# Editing a minibinder for an HTH merR-type domain-containing protein

The target is an HTH merR-type domain-containing protein.

Target sequence: MNIKEVAKKYELSEATIRYYEKVGLIPPVHRNSVGYRDFTQEDENWINFSKCMRMSGMSVDSLAEYISLFGQGDSTVARRKEILEEQQALIKSKLDDMQNTYDRISMKIDTYDEHLAKFEKELENQKENV

Starting binder sequence: QKYTKEEAIAIINQMSPEQLQQFERFKEIMKDDPDGGADEIEDILAAFLDMLDQGFAPDELAQ

Modelled complex:
């Protein structure tokens, strides 16, 4: 699969995919005899993984380290797990922040009718005090 | 299609010294890639700005 097809399939720009390879967010992609990237299914799996991790807020440095360690084999399993646990904690913090925002909006919605009812009552009282 | 060459030059000329350094590093990362076709300055700028809009930090793009 060429870079244009991969970009369309994974909803990334071609620039993003080239950047991923350059900074180690995917392993080096094999090039055909003309010099163009020829993506395998394994390459596509890495693109999808790195897209998901970037969308979750994983830093470029942490993701590149994880991928580099993965290529080193079973001796790095413990460190790779630690990197994922650190990312999980960061995601949990973001989930808590999103929940707080949702709750604040819910409170504004719930009190919106009370604000209108209070305003109407104040208008009625002012008319009576004429 | 995003920018003319003249529009790109104007945007680049308005960059701070730090922004320009980050953009220049991004250009080095992206250059000499046959899959991308011709790497015109307006196309490289459009890619840089598009990745910022996608939530990449300028320092990440300038590695």

All structures and changes in binding described here are computed predictions, not measurements.

## Trial 1: A47P

Q: Does A47P raise binding over the template, the best design so far?

A: It doesn't; predicted binding falls. Ala47, in the binder's third helix, only grazes target Ala15, and with proline there no reliable complex is modelled. Proline lacks the backbone NH that a helix uses for hydrogen bonding, so it may distort this segment. The starting design remains the template.

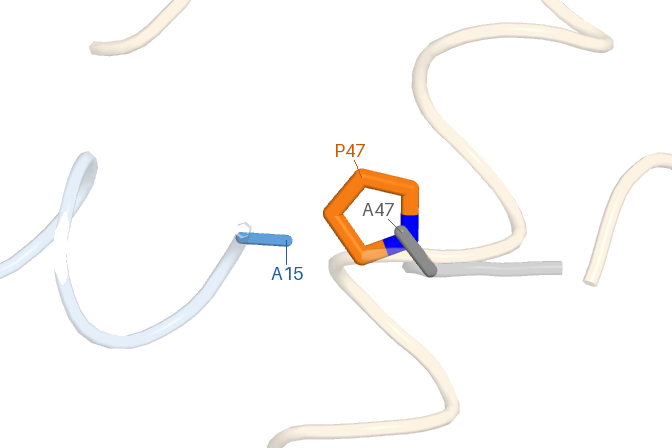
A47P beside target Ala15, with the old side chain gray, the new one orange and target residues blue. Here and below, any dashes link polar atoms that lie close in one sampled model; the text follows the consensus of the predictions, so the two can differ.

## Trial 2: I29Q, D33Y and P34W

Q: With I29Q, D33Y and P34W, would the complex be more or less stable?

A: Less stable, by prediction, so the edits are dropped. Binder Ile29, in the second helix, rests against target Lys22. In the following loop, Asp33 forms salt bridges with target Arg18 and Arg37, and Pro34 lies against target Tyr36. The variant has no dependable placement. Losing the acid is a plausible cause, but the three edits cannot be separated.

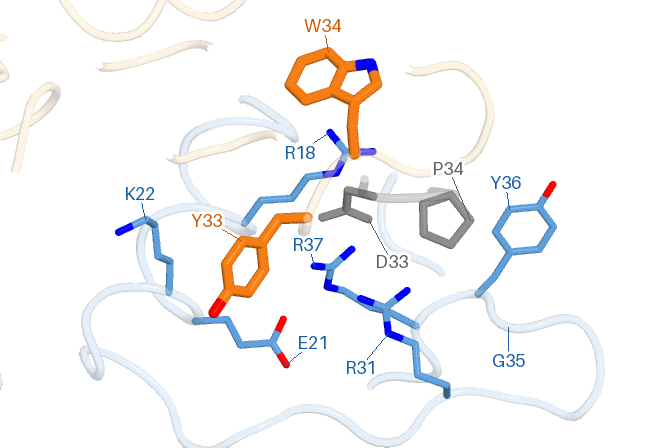
D33Y and P34W, with target residues including Arg18, Tyr36 and Arg37.

## Trial 3: P34E

Q: Is P34E likely to strengthen binding?

A: No, it is predicted to be about neutral, and the template stays. Where the binder's loop proline sits against target Tyr36, glutamate merely brushes target Arg31, Gly35 and Tyr36. Binder Asp35 also loses touch with target Ile3. The proline ring therefore seems dispensable in this template.

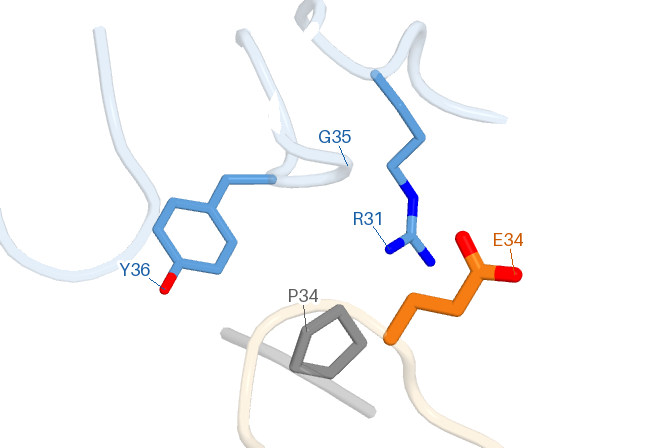
P34E near target Arg31, Gly35 and Tyr36.

## Trial 4: D35W

Q: Does the D35W variant bind more tightly than the template?

A: No, it is expected to bind less tightly and is discarded. In the binder's loop, Asp35 nestles among target Ile3, Tyr36 and Arg37, making a salt bridge with that arginine and a hydrogen bond to its backbone. Tryptophan yields no convincing complex, probably because a bulky, uncharged ring cannot replace those polar interactions.

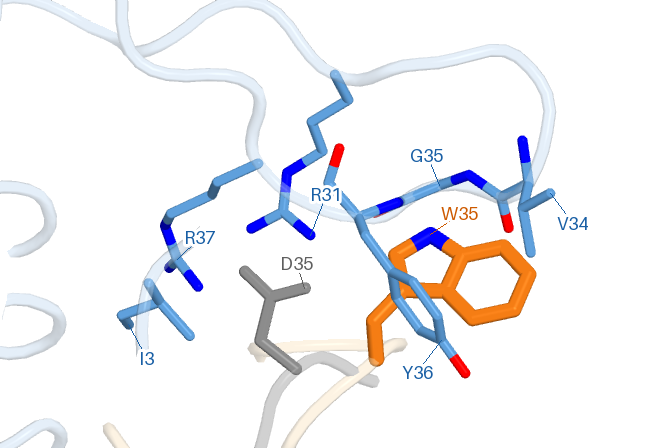
D35W laid onto the template's pose, with target residues including Ile3, Tyr36 and Arg37.

## Trial 5: E24Q

Q: Should I worry about what E24Q does to binding?

A: No, it seems to leave predicted binding alone. Neither glutamate nor glutamine at this site in the binder's second helix keeps a lasting contact with the target. Binder Asp35 again parts from target Ile3 at no evident cost. The template is unchanged.

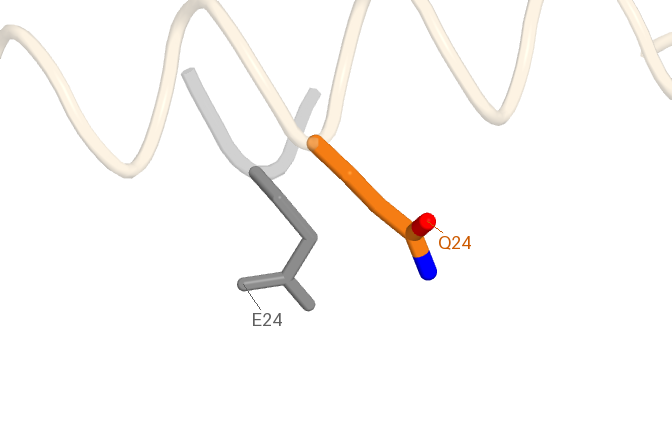
E24Q, with no target residue close enough to draw.

## Trial 6: D35F

Q: Does D35F raise binding?

A: It doesn't; computed binding drops, and binder Asp35 is kept. Phenylalanine's side chain can neither pair with the charge of target Arg37 nor hydrogen bond to its backbone, and the variant's placement is uncertain. Both aromatic replacements fare worse, suggesting that this spot suits a small acid.

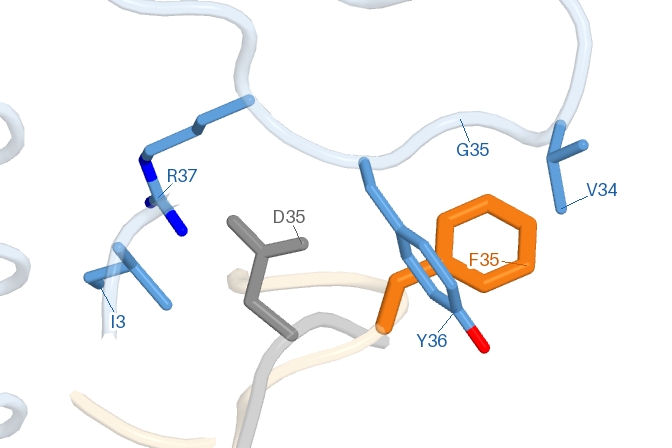
D35F laid onto the template's pose, near target Ile3, Val34, Gly35, Tyr36 and Arg37.

## Trial 7: M30R, D33L and E60R

Q: Would M30R, D33L and E60R make the complex more or less stable?

A: Less stable, as modelled, so none is kept. Binder Met30, in the second helix, lies against target Ala15, Arg18 and Tyr19, while binder Asp33 pairs with target Arg18 and Arg37. Glu60, in the binder's fourth helix, forms a salt bridge with target Arg54, touches target Val60 and hydrogen bonds through its backbone to target Tyr19. No trustworthy complex emerges for the variant. Removing acids and adding arginines probably sets up repulsion with this basic surface, though no single edit can be blamed.

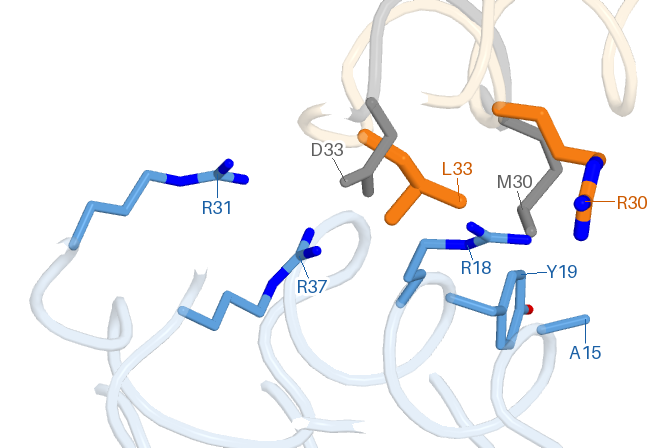
D33L and M30R laid onto the template's pose, near target Ala15, Arg18, Tyr19, Arg31 and Arg37.

## Trial 8: A47K

Q: Is A47K likely to strengthen binding?

A: No, it is predicted to weaken it and is set aside. Binder Ala47 just reaches target Ala15, whereas the lysine variant cannot be placed reliably. Lysine is comfortable in helices, so its length or positive charge is the likelier difficulty.

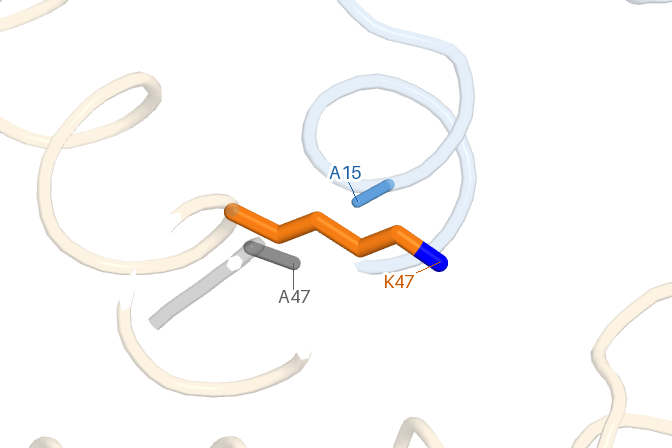
A47K beside target Ala15.

## Trial 9: M51H

Q: Does the M51H variant hold the target more tightly than the template does?

A: No, less tightly by prediction, so the template stands. Met51, in the binder's third helix, presses against target Thr16 and Tyr19. With histidine, no clear binding arrangement appears. A flexible, nonpolar methionine may fit against the tyrosine better than a rigid, more polar ring can.

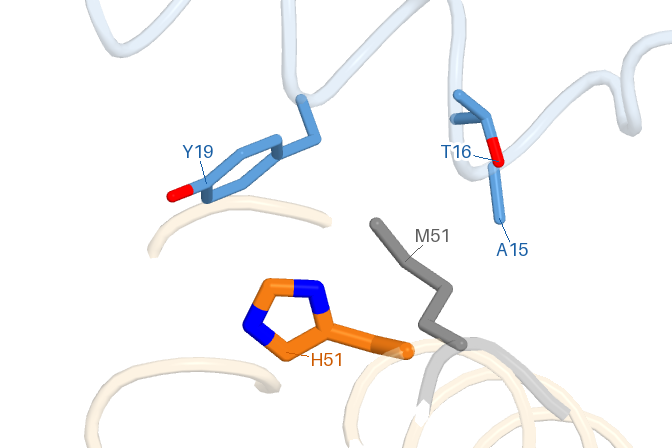
M51H laid onto the template's pose, near target Ala15, Thr16 and Tyr19.

## Trial 10: A47M

Q: Should I worry about what A47M does to binding?

A: Yes, binding is predicted to worsen, and binder Ala47 stays. Its light touch on target Ala15 gives way to an uncertain complex. Methionine is uncharged and favors helices, so neither charge nor helix breaking explains all the results here. Proline, lysine and methionine are all larger than alanine, which suggests that room is limited.

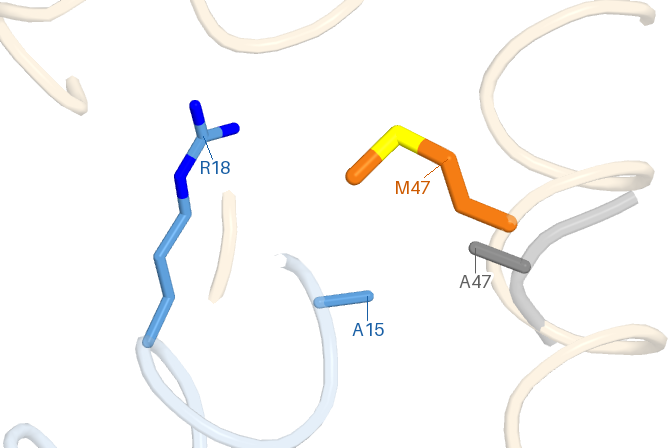
A47M near target Ala15 and Arg18.

## Trial 11: A57D

Q: Does A57D raise binding?

A: It does; predicted binding rises greatly, and this variant becomes the template. Position 57 lies in the loop before the binder's fourth helix, where neither alanine nor aspartate steadily contacts the target. The binder shifts, however. Its Met30 gains contact with target Lys22, its Pro34 with target Gly35, and its Asp43 with target Ser13. Packing is lost between binder Asp35 and target Arg37, binder Met51 and target Thr16, and binder Phe56 and target Tyr19.

The extra negative charge may suit the basic surface or reshape the loop, but the contacts alone do not explain the gain.

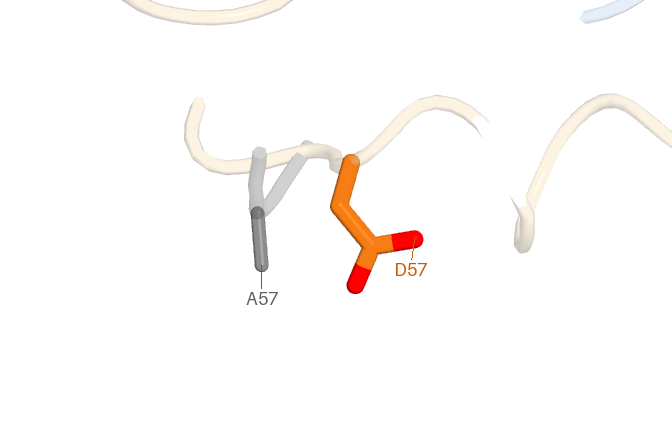
A57D, with the old binder laid onto the new pose and no target residue close enough to draw.

## Trial 12: A38P

Q: If A38P went into the binder, would the complex be more or less stable?

A: Far less stable, by prediction, so the edit is dropped. Ala38 sits in a binder loop without a persistent target contact, yet the proline variant has no credible placement. Contacts offer no explanation. Proline's restricted backbone may bend the loop that carries binder Asp33 and Asp35.

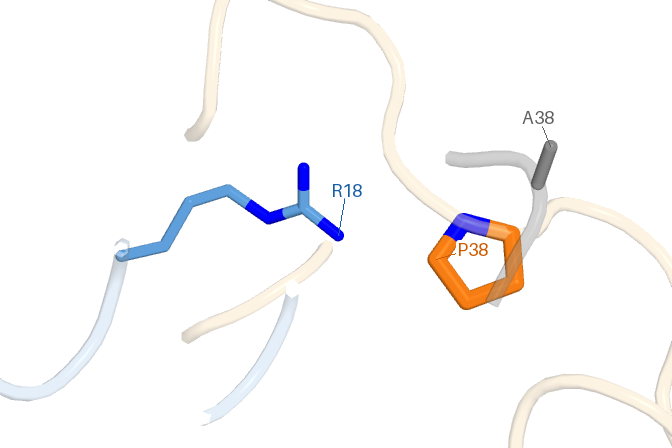
A38P near target Arg18.

## Trial 13: D33R, G36K and F56N

Q: Are D33R, G36K and F56N likely to strengthen binding?

A: No, they are expected to weaken it sharply and are not kept. All three lie in binder loops. In this template, Asp33 forms salt bridges with target Arg31 and Arg37, Gly36 skims target Arg18, and Phe56 leans on target Val60. The variant gives no reliable complex. Positive charges beside arginines and the loss of a hydrophobic ring could each contribute.

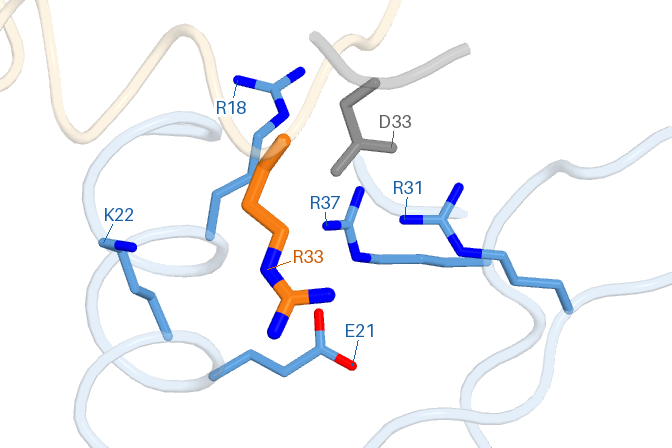
D33R, with target residues including Arg18, Arg31 and Arg37.

## Trial 14: D33Q

Q: Does the D33Q variant bind more tightly than the template?

A: No, it is modelled as binding far less tightly, and binder Asp33 is retained. Glutamine is polar but cannot form salt bridges with target Arg31 and Arg37, and the variant finds no well-defined position. Because this edit stands alone, it is the clearest sign that the negative charge here matters, although the added length may also count.

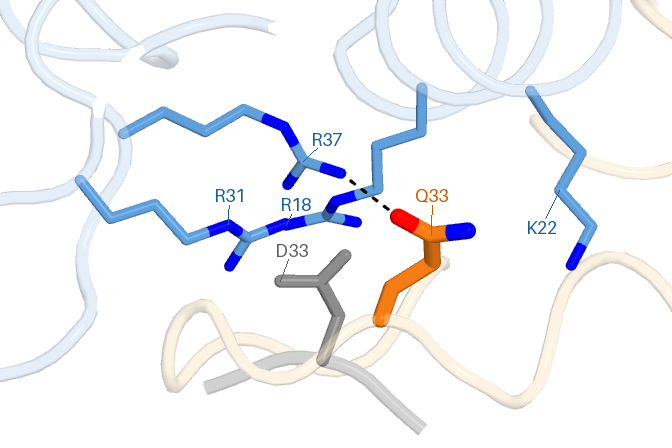
D33Q near target Arg18, Lys22, Arg31 and Arg37.

## Trial 15: E24Q, K27D and F56W

Q: Should I worry about what E24Q, K27D and F56W do to binding?

A: No, they are predicted to enhance it greatly, and all three enter the template. In the binder's loop, Trp56 keeps phenylalanine's contact with target Val60, reaches target Val23 and hydrogen bonds to target Asp61. Its broad ring and NH group seem well matched to a hydrophobic patch beside an acid. Binder Ala47 meanwhile loses contact with target Ala15.

Positions 24 and 27, in the binder's second helix, make no steady target contact before or after, though K27D may improve long-range attraction. E24Q alone is about neutral on the starting design. Trp56 offers the most visible explanation, but no variant isolates it.

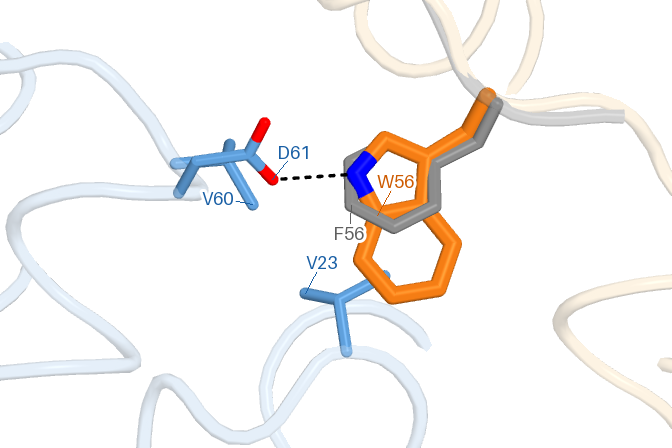
F56W with target Val23, Val60 and Asp61.

## Trial 16: M30E, P34V and L61V

Q: Do M30E, P34V and L61V raise binding?

A: They don't; computed binding falls steeply, and the template stays. Binder Met30 fits against target Arg18, Tyr19 and Lys22, and its backbone hydrogen bonds to that arginine. Binder Pro34 meets target Gly35 and Tyr36, while Leu61, in the binder's fourth helix, touches target Lys22. The variant cannot be placed with confidence. Lost nonpolar packing may outweigh the benefit of another acid, but each edit's share is unknown.

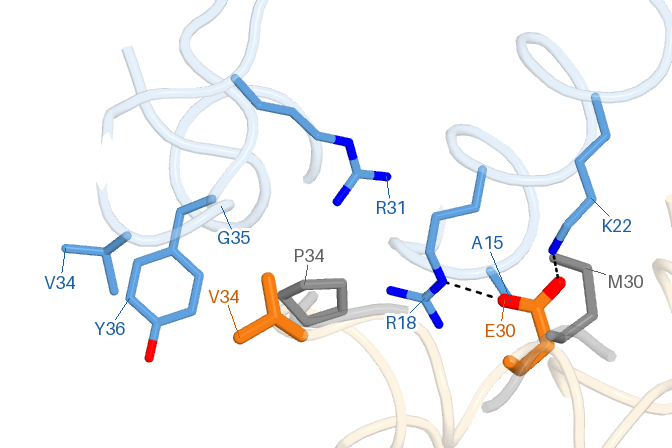
M30E and P34V, with target residues including Arg18, Lys22, Gly35 and Tyr36.

## The final design and what this target wants

The best design carries E24Q, K27D, F56W and A57D, and is predicted to bind far better than the start, with a confidently modelled interface.

Final sequence: QKYTKEEAIAIINQMSPEQLQQFQRFDEIMKDDPDGGADEIEDILAAFLDMLDQGWDPDELAQ

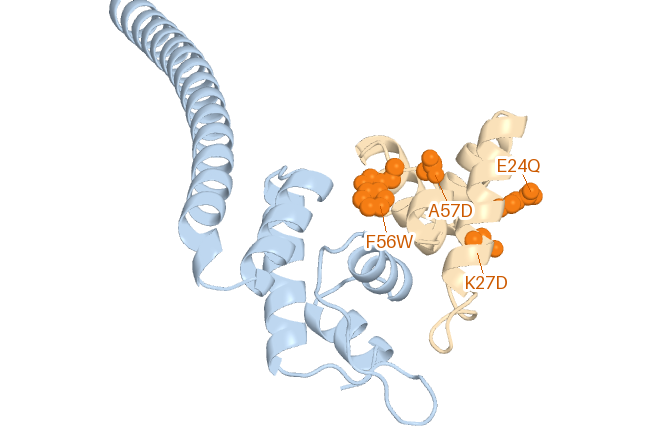
The whole final complex, with the target pale blue, the binder pale orange and side chains that differ from the start as orange spheres.

The predictions favor acids facing the target's arginines. Binder Asp33 pairs with target Arg31 and Arg37, and binder Asp35 with target Arg37, and single edits support keeping both. The final model also pairs binder Asp39 with target Arg18, despite the nearby like charge of target Glu14, and binder Asp50 with target Arg54. Neither position is tested.

They also favor nonpolar packing around target Tyr19 and Lys22, supplied by binder Ile29, Met30, Met51 and Leu61, with a small alanine at binder position 47. Binder Trp56 appears to suit target Val23, Val60 and Asp61, while binder Asp57 seems to help indirectly.

On this evidence, avoid removing the binder's charge at 33, placing aromatic rings at 35, enlarging 47, or introducing histidine at 51 or proline at 38. Positive charges near the target's arginines also look unfavorable, though that evidence comes mainly from combined edits.